# Fitting a minibinder to a flavin reductase-like protein

A phenylalanine sits in the middle of this target site, flanked by glycines on a strand that offers its backbone for pairing. The target is a flavin reductase-like domain-containing protein from Bacillota, and the starting design is a 65-residue minibinder that meets it with a helix and a strand.

Target sequence: MPFYDLEKKWAVLTSGDKEKFNQMTVSWGGFGTIWNKPVVTVYVRHNRYTYEFIENNEYFTLSFFSDEYKKDLSILGSKSGKDINKLSLTNLNVEYNENFVTYKEAVLTIICKKLYGQDLNMDNMSEEIKEKYYSNDPVHKMYIGEVIDIIDRR

Starting binder: MSREPTPEDELFARTMRALADYFGLSLGTDDYDEVLEIIRRNPGNMWIFWDEDGKATLVANLEDQ

In silico complex, binder last:
């Protein structure tokens, strides 16, 4: 267990287009099958600026990076995009597509079309989970997106 | 009984392989065609989950259908 805190891998969730987009680091996720479609799951708290984007856009992307970009991802996870241009503080370079935004430095990007979203209902949570994650913070909304393509640069 | 892979089967296999490689998880084979066949025979039986600790878990129920 000696390097537990040093081995984190984060994905960057991005939603929006060339006119306006926002991104955040996300830690939790899954990839599998629902409705006979390849899907990912992501989780976004209601108080994140990115929440407004994923709510109002049909597509989102999930980008994975090598460990050399840990500092850049930390900036994206700790700074609000509402008041500052978080990307100007990083070494990441964006690529614009018609319905989504990606990053040149990502080793893997999963491009998703949003299929479903549901707030995690606190009435259905164990007491352990409520106390650990939601006693002072808003719930996450879970989104399920269909994987429509990937960009694999490895 | 195997059927022809669909574009969705191939996208799933590519995505599963890319994620497994990223997280250092074994799919039990390096042969892409074998991965694809496993997926086609076991739809809905393979998931990768990841969390804040950088850990990822492959969950698979690979039973004969």
């Amino acid at each position: 267990m000696p390097f537990y805190d040093l081995e984190k891998k984060w994905a960057v969730l991005t939603s929006g287009d060339k006119e306006k987009f926002n991104q955040m680091t996300v830690s939790w996720g899954g990839f599998g099958t629902i409705w006979n479609k390849p899907v990912v799951t992501v989780y976004v708290r209601h108080n994140r600026y990115t929440y407004e984007f994923i709510e109002n856009n049909e597509y989102f992307t999930l980008s994975f990076f090598s460990d050399e970009y840990k500092k850049d991802l930390s900036i994206l996870g700790s700074k609000s995009g509402k008041d500052i241009n978080k990307l100007s503080l990083t070494n990441l370079n964006v690529e614009y597509n018609e319905n989504f935004v990606t990053y040149k430095e990502a080793v893997l990007t999963i491009i998703c079309k949003k299929l479903y979203g549901q707030d995690l209902n606190m009435d259905n949570m164990s007491e352990e989970i409520k106390e650990k994650y939601y006693s002072n913070d808003p719930v996450h909304k879970m989104y399920i997106g269909e994987v429509i393509d990937i960009i694999d640069r490895r | 009984m195997s059927r022809e892979p669909t574009p969705e089967d191939e996208l799933f296999a590519r995505t599963m392989r890319a994620l497994a490689d990223y997280f250092g998880l074994s799919l039990g084979t390096d042969d892409y065609d074998e991965v694809l066949e496993i997926i086609r025979r076991n739809p809905g039986n393979m998931w990768i989950f990841w969390d804040e600790d950088g850990k990822a878990t492959l969950v698979a129920n690979l039973e004969d259908q």

That phenylalanine is the target's Phe31. Every structure and effect described here comes from a computer model's assessment of the interface, with nothing measured. Each mutant is made from the incumbent, the best binder so far, and its changes carry forward only if it takes that place.

## 1. Thr15Tyr

Thr15, on the binder's first helix, rests against the target's Phe31, Ile110 and Ile150. With tyrosine, predicted affinity falls sharply. The model finds no convincing placement for the binder, probably because the ring is too large for this space.

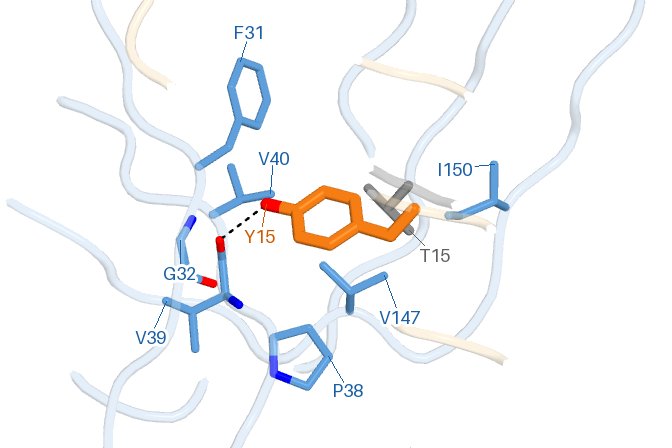
Thr15Tyr, with the old side chain in gray, the new one in orange, and target residues including Phe31 and Ile150 in blue. Each close-up shows one of several predicted models, with close polar atoms joined by dashes; the text counts only contacts that most of the models share.

## 2. Trp50Ile

Trp50, on the binder's first strand, covers target residues Trp28 through Phe31, Leu62 and Phe64, and pairs its backbone with Gly29. This mutant is far less likely to bind, by the model. No reliable complex emerges. Isoleucine presumably cannot fill the broad space over the target's glycines.

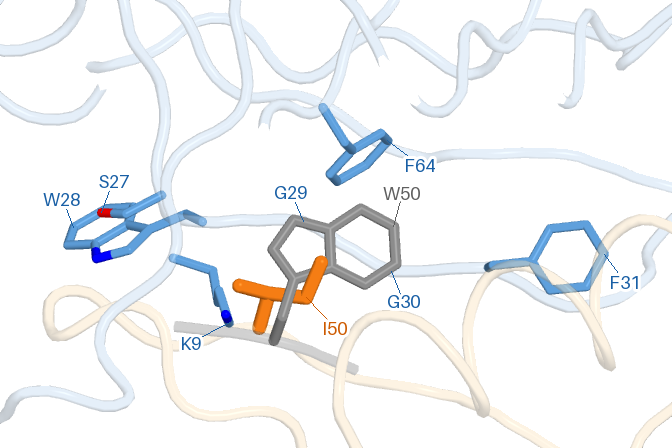
Trp50Ile beside target Trp28, Gly29, Gly30 and Phe64.

## 3. Leu11Arg, Tyr22Glu, Glu52Met and Gly54Gln

On the binder's helix, Leu11 touches target Val147 through Asp149, and Tyr22 meets Lys9, Phe64, Phe65 and Val107. The binder's Glu52 hydrogen-bonds to target Trp28, while Gly54 grazes the region around Lys8. Predicted affinity drops steeply, and the docking becomes uncertain. Putting charges into two largely nonpolar contacts is a plausible cause, though no change is isolated.

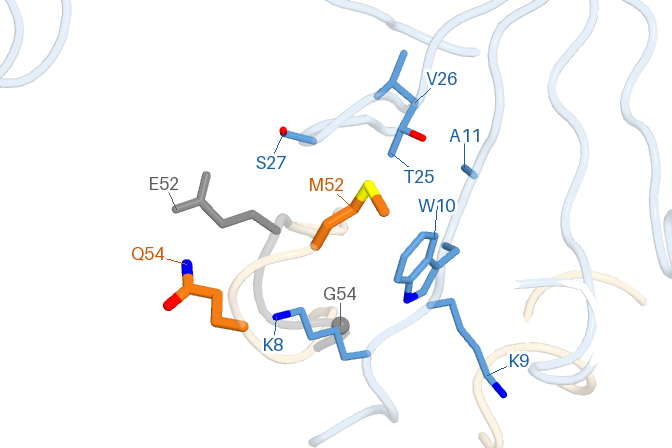
Glu52Met and Gly54Gln near target Lys8, Lys9 and Ser27.

## 4. Ala18Gln

The binder's helical Ala18 touches target Leu108, and its backbone hydrogen-bonds to Arg154. Predicted affinity hardly moves, so alanine stays. Glutamine keeps the Leu108 contact and bonds to target Asp152 in place of Arg154, apparently an even trade.

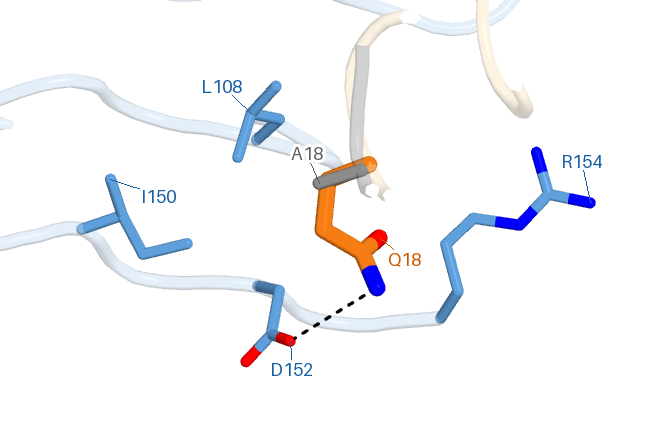
Ala18Gln with target Leu108, Asp152 and Arg154.

## 5. Leu19Tyr

Leu19 points from the binder's helix into the target's Phe31, Phe64, Leu108 and Ile110. The model rates the mutant much less likely to bind and cannot place it with confidence. This greasy pocket probably has trouble accepting a longer side chain with a polar tip.

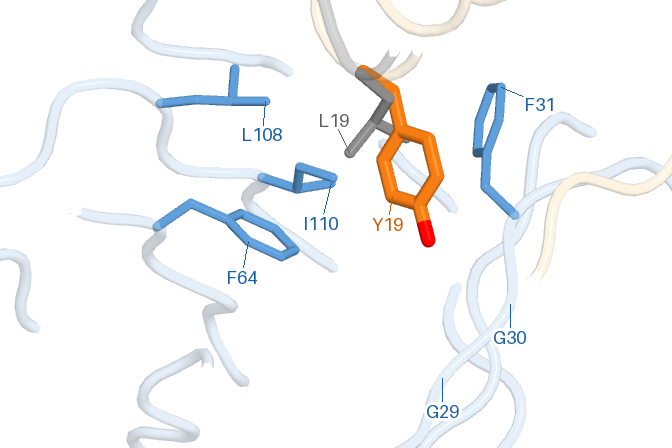
Leu19Tyr among target Phe31, Phe64, Leu108 and Ile110.

## 6. Ala18Met, Phe23Met, Met46Phe and Asp53Glu

Binder Ala18 sits against target Leu108, and Phe23 against Lys9 and Phe64. The binder's loop residues Met46 and Asp53 only brush the surface. Together the changes bring a large fall in predicted affinity, with no dependable binding geometry. Crowding at position 18 or losing the ring at 23 could each contribute.

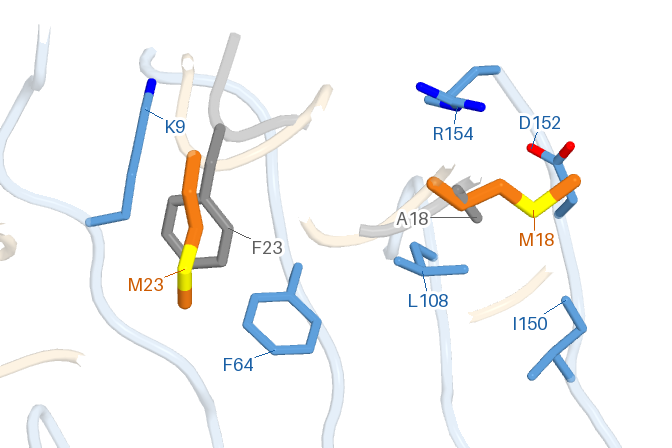
Ala18Met and Phe23Met near target Lys9, Phe64 and Leu108.

## 7. Ile48Phe

Ile48, on the binder's strand, pairs with target Phe31 backbone to backbone. Predicted affinity falls. The pairing survives and the new ring touches Phe31, but the binder's Trp50 loses its contact there, suggesting that a more useful interaction is displaced.

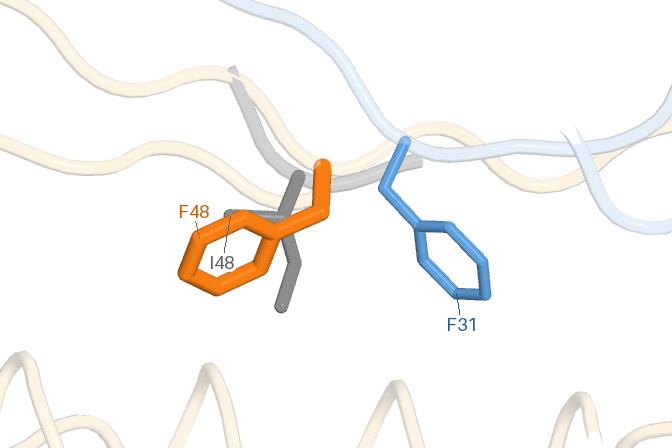
Ile48Phe next to target Phe31.

## 8. Pro43Ala

Pro43 lies in a binder loop and makes no lasting contact with the target. Predicted affinity rises, and this mutant becomes the incumbent. The backbone of Ala43 hydrogen-bonds to target Thr33, binder Asp21 gains a salt bridge to Arg154, and binder Ile48 settles against Phe31. Removing proline's constraint may let the loop fit more closely.

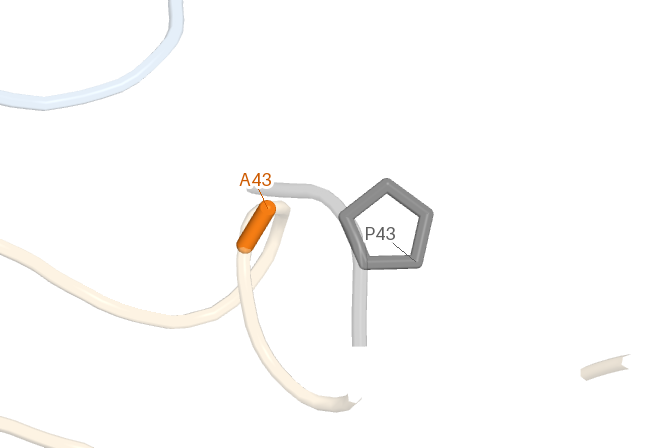
Pro43Ala, with no target residue near enough to be drawn.

## 9. Phe23Leu, Ala43Gly, Ile48Lys and Phe49Leu

Binder residues Phe23, Ala43 and Ile48 contact target Phe64, Thr33 and Phe31 respectively, while Phe49 skims Gly29 and Gly30. Binding becomes far less likely, by the model, and no clear arrangement is found. A looser loop or a charge beside Phe31 might be responsible, but the effects cannot be separated.

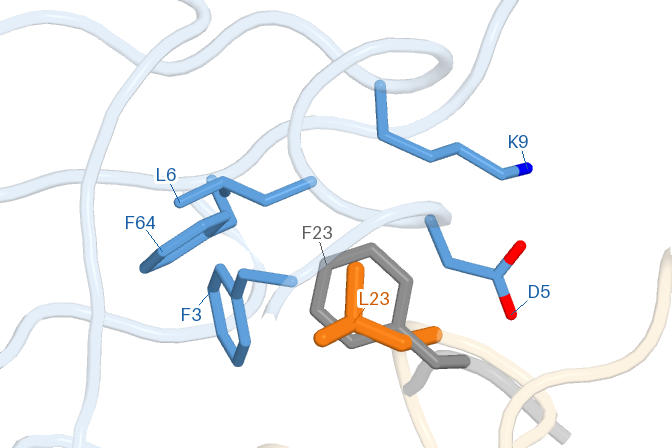
Phe23Leu near target Leu6, Lys9 and Phe64.

## 10. Arg14His

Arg14, on the binder's helix, leans on target Ile150. Predicted affinity is essentially unchanged, and the incumbent stays. Histidine scarcely reaches Ile150, which suggests that arginine's contact contributes little.

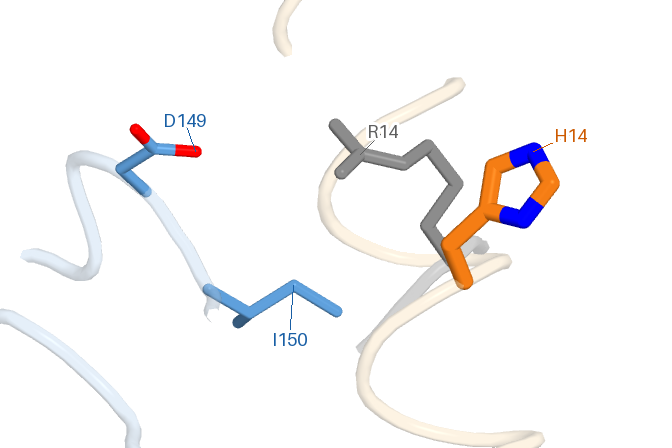
Arg14His beside target Asp149 and Ile150.

## 11. Glu52Thr

In the incumbent, loop residue Glu52 touches target Lys8 and Ser27 and hydrogen-bonds to Lys9 and Trp28. The mutant is less likely to bind, by the model. Threonine keeps only the Ser27 contact and is probably too short to reach Trp28.

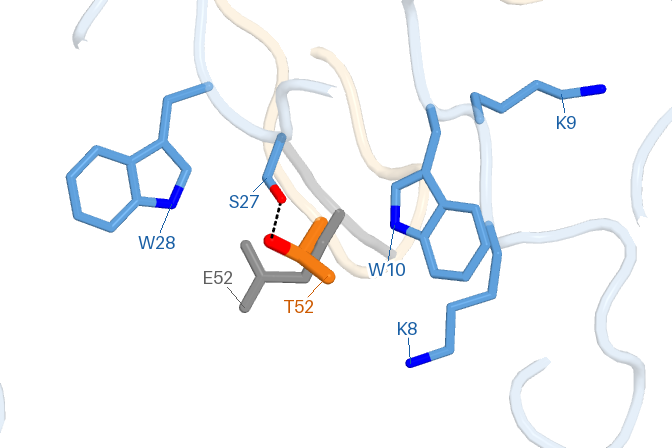
Glu52Thr with target Lys8, Lys9, Ser27 and Trp28.

## 12. Arg17Met

Arg17, on the binder's helix, forms a salt bridge with target Asp152. Methionine raises predicted affinity and joins Ala43 in the incumbent. It only grazes target Arg154, but binder Arg14 gains a salt bridge to Asp149, and the bond to target Thr33 shifts from binder Ala43 to Gly44. Other contacts are lost, so the gain has no clear explanation.

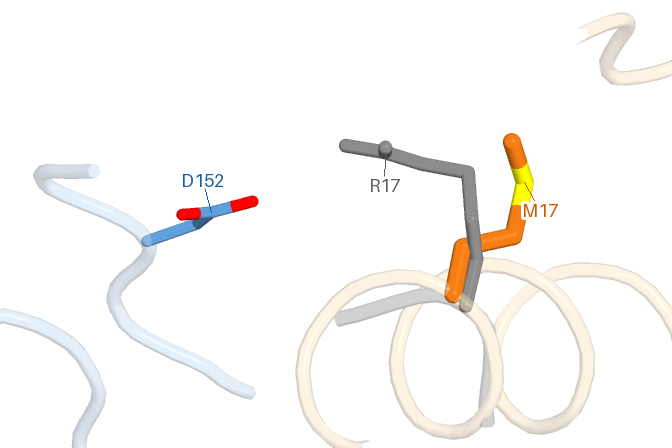
Arg17Met near target Asp152.

## 13. Tyr22Trp

The binder's Tyr22 lies against target Phe64, Phe65 and Val107 and hydrogen-bonds to the Phe65 backbone. Predicted affinity holds level, so the change is not kept. Tryptophan retains that packing, adds target Lys9 and swaps the Phe65 bond for one to Lys9. Either aromatic side chain seems to serve.

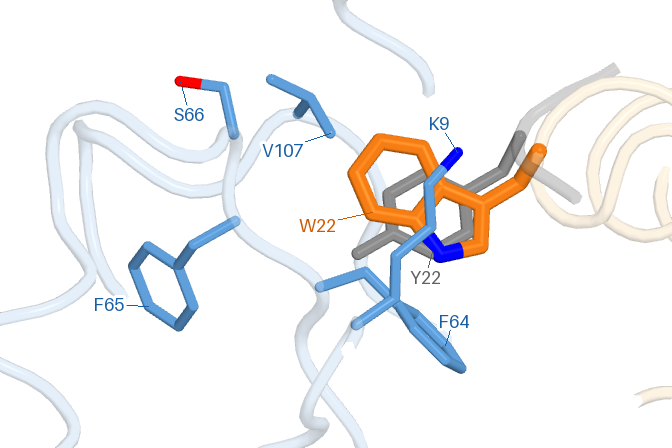
Tyr22Trp against target Lys9, Phe64, Phe65 and Val107.

## 14. Thr15Val, Tyr22Trp, Ile39Val and Arg40Val

Binder Thr15 sits among target Phe31, Ile110 and Ile150, and Tyr22 on the Phe64 patch. Ile39 and Arg40, on the binder's second helix, have no consistent target contact. The model finds this mutant more likely to bind, and all four changes carry forward.

Val15 touches Phe31 and Ile150, Trp22 extends to target Lys9 and Leu108, and the other two valines stay off the interface. Valine is about threonine's size without the hydroxyl, which may suit these nonpolar neighbors. Tyr22Trp alone was neutral, but no single change can be credited.

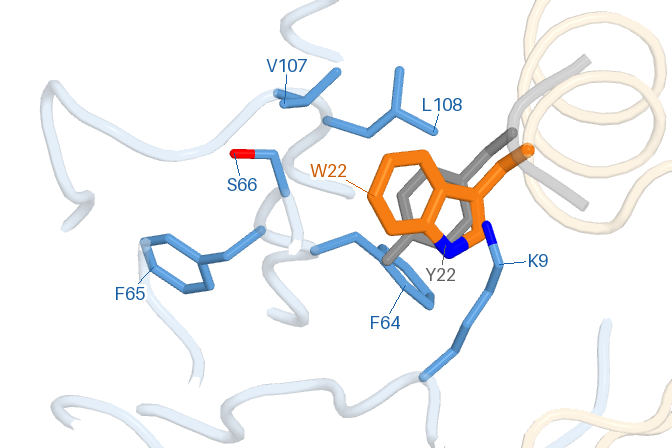
Tyr22Trp with target Lys9, Phe64, Val107 and Leu108.

## 15. Trp47Glu

Trp47, on the binder's strand, spreads over target Gly30 through Ile34, Val39 and Thr41. Predicted affinity plunges. Glutamate makes only glancing contact with Phe31 and Gly32, and a small, charged side chain is probably a poor substitute for the wide ring system.

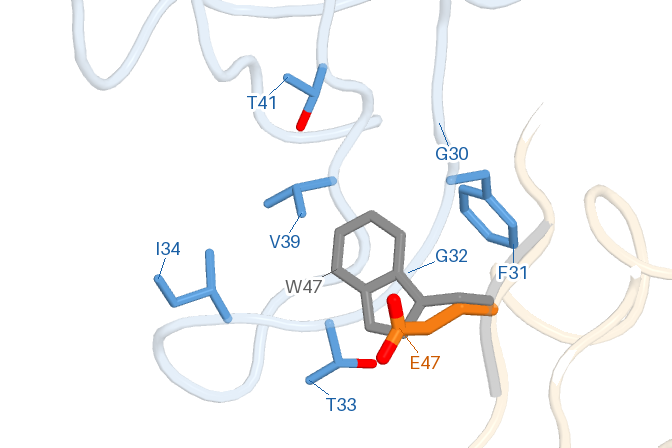
Trp47Glu over target Phe31, Gly32, Ile34 and Val39.

## 16. Val15His

The binder's Val15 nestles between target Phe31 and Ile150. Histidine makes binding much less likely, by the model, and leaves no trustworthy complex. As with tyrosine earlier, a ring appears too bulky where threonine and valine both fit.

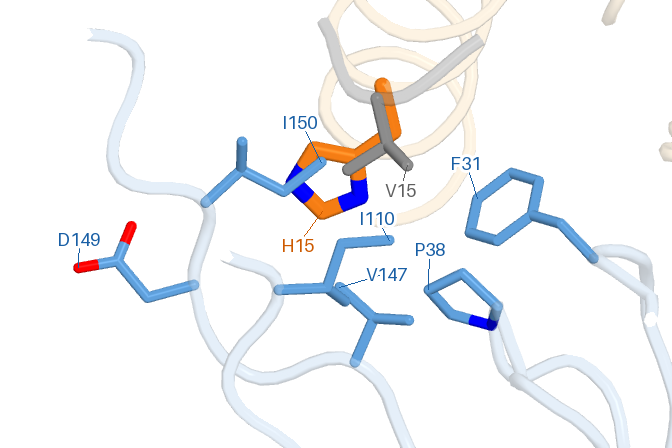
Val15His among target Phe31, Ile110 and Ile150.

## 17. Trp22Phe

Binder Trp22 touches target Lys9, Phe64, Phe65, Val107 and Leu108. The mutant is about as likely to bind, by the model, and tryptophan stays. Phenylalanine reaches the same residues without the hydrogen bond to Lys9, so aromatic packing seems to matter more than that bond.

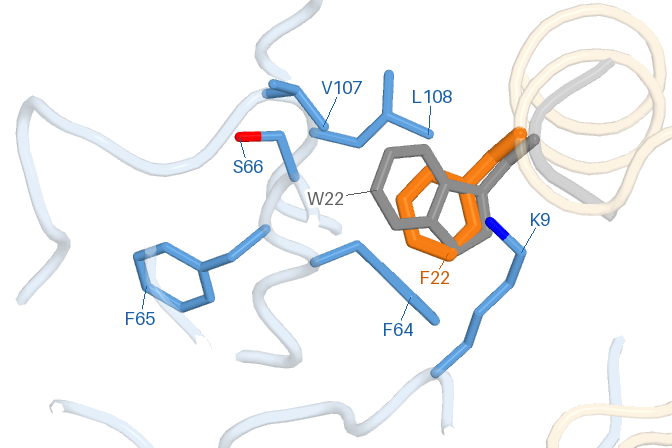
Trp22Phe against target Lys9, Phe64, Phe65 and Val107.

## 18. Phe12Gly, Met17Leu, Phe23His and Trp47Tyr

On the binder's helix, Phe12 covers target Phe31, Gly32 and Pro38, Met17 brushes Arg154, and Phe23 meets Phe64. Binder Trp47 spans the surface around target Gly32. Predicted affinity falls a long way. Leu17 and His23 keep similar contacts, but Gly12 hardly reaches the target and Tyr47 retains only Gly32. Lost aromatic coverage is the likeliest cause, though neither loss is tested alone.

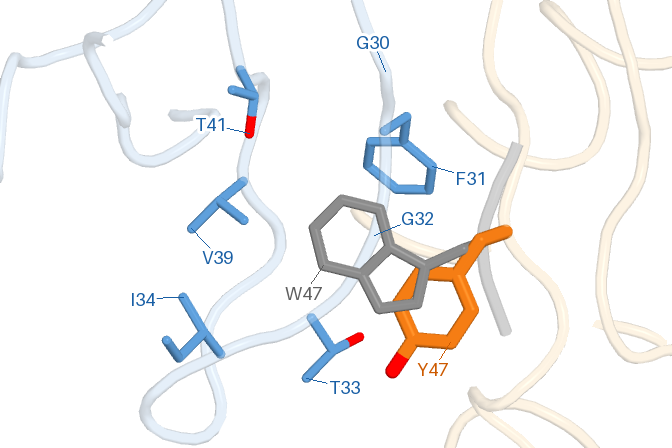
Trp47Tyr over target Phe31, Gly32, Ile34 and Thr41.

## 19. Glu8Pro, Asp21Gly, Ile48Leu and Asp51Gln

On the binder's helix, Glu8 touches target Pro38, and Asp21 forms a salt bridge with Arg154. On its strand, Ile48 pairs with target Phe31, and Asp51 skims Ser27 and Trp28. The result is a steep fall in predicted affinity. Leu48 keeps the backbone pairing, but the Pro38 contact at position 8 and the salt bridge vanish, and binder Trp22, Trp47 and Trp50 each lose some packing. Proline and glycine may also unsettle the helix.

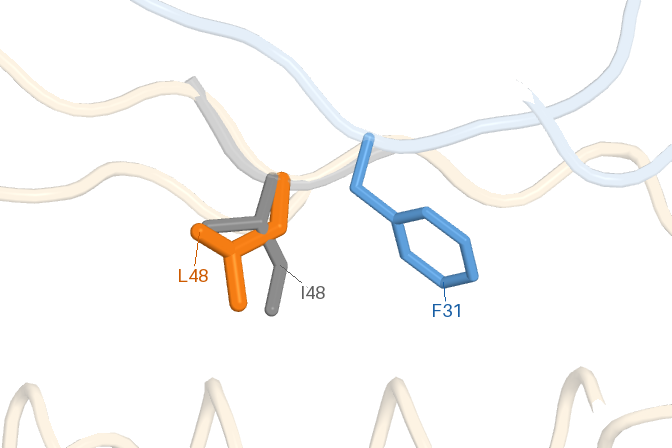
Ile48Leu next to target Phe31.

## What this target wants

The best design is mutant 14, which carries Thr15Val, Arg17Met, Tyr22Trp, Ile39Val, Arg40Val and Pro43Ala. Its interface is modelled with confidence, and its predicted affinity is far above that of the starting design.

Final binder: MSREPTPEDELFARVMMALADWFGLSLGTDDYDEVLEIVVRNAGNMWIFWDEDGKATLVANLEDQ

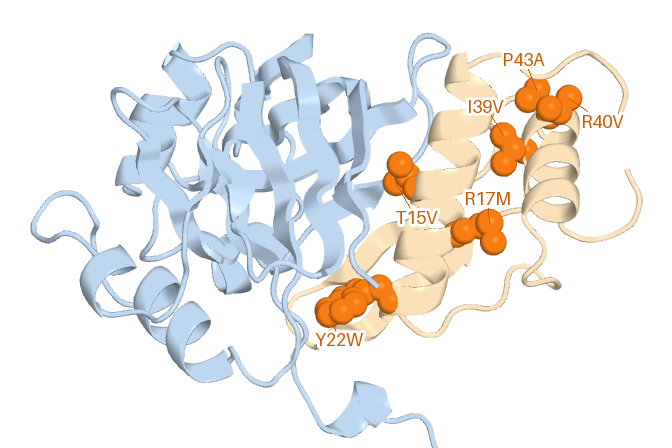
The final complex, with the target in pale blue, the binder in pale orange and the side chains that differ from the start as orange spheres.

The predictions favor a binder that surrounds the target's Phe31 with a strand and a helix. The strand pairs its backbone with target Gly29 and Phe31 and lays broad tryptophans at positions 47 and 50 over the glycine-rich surface. The helix supplies nonpolar packing from Leu11, Phe12, Met16 and Leu19, with a small branched residue at 15 and an aromatic at 22, where tyrosine, tryptophan and phenylalanine all serve.

Around that core, the model prefers binder position 52 as glutamate over threonine, 43 as alanine over proline, and 17 as methionine over arginine, while 14 and 18 allow some variation. It disfavors rings at 15, 19 and 48, and smaller replacements for either strand tryptophan. Less certainly, since the evidence comes from combined changes, it also disfavors new charges on the nonpolar face and glycine or proline in the binding helix.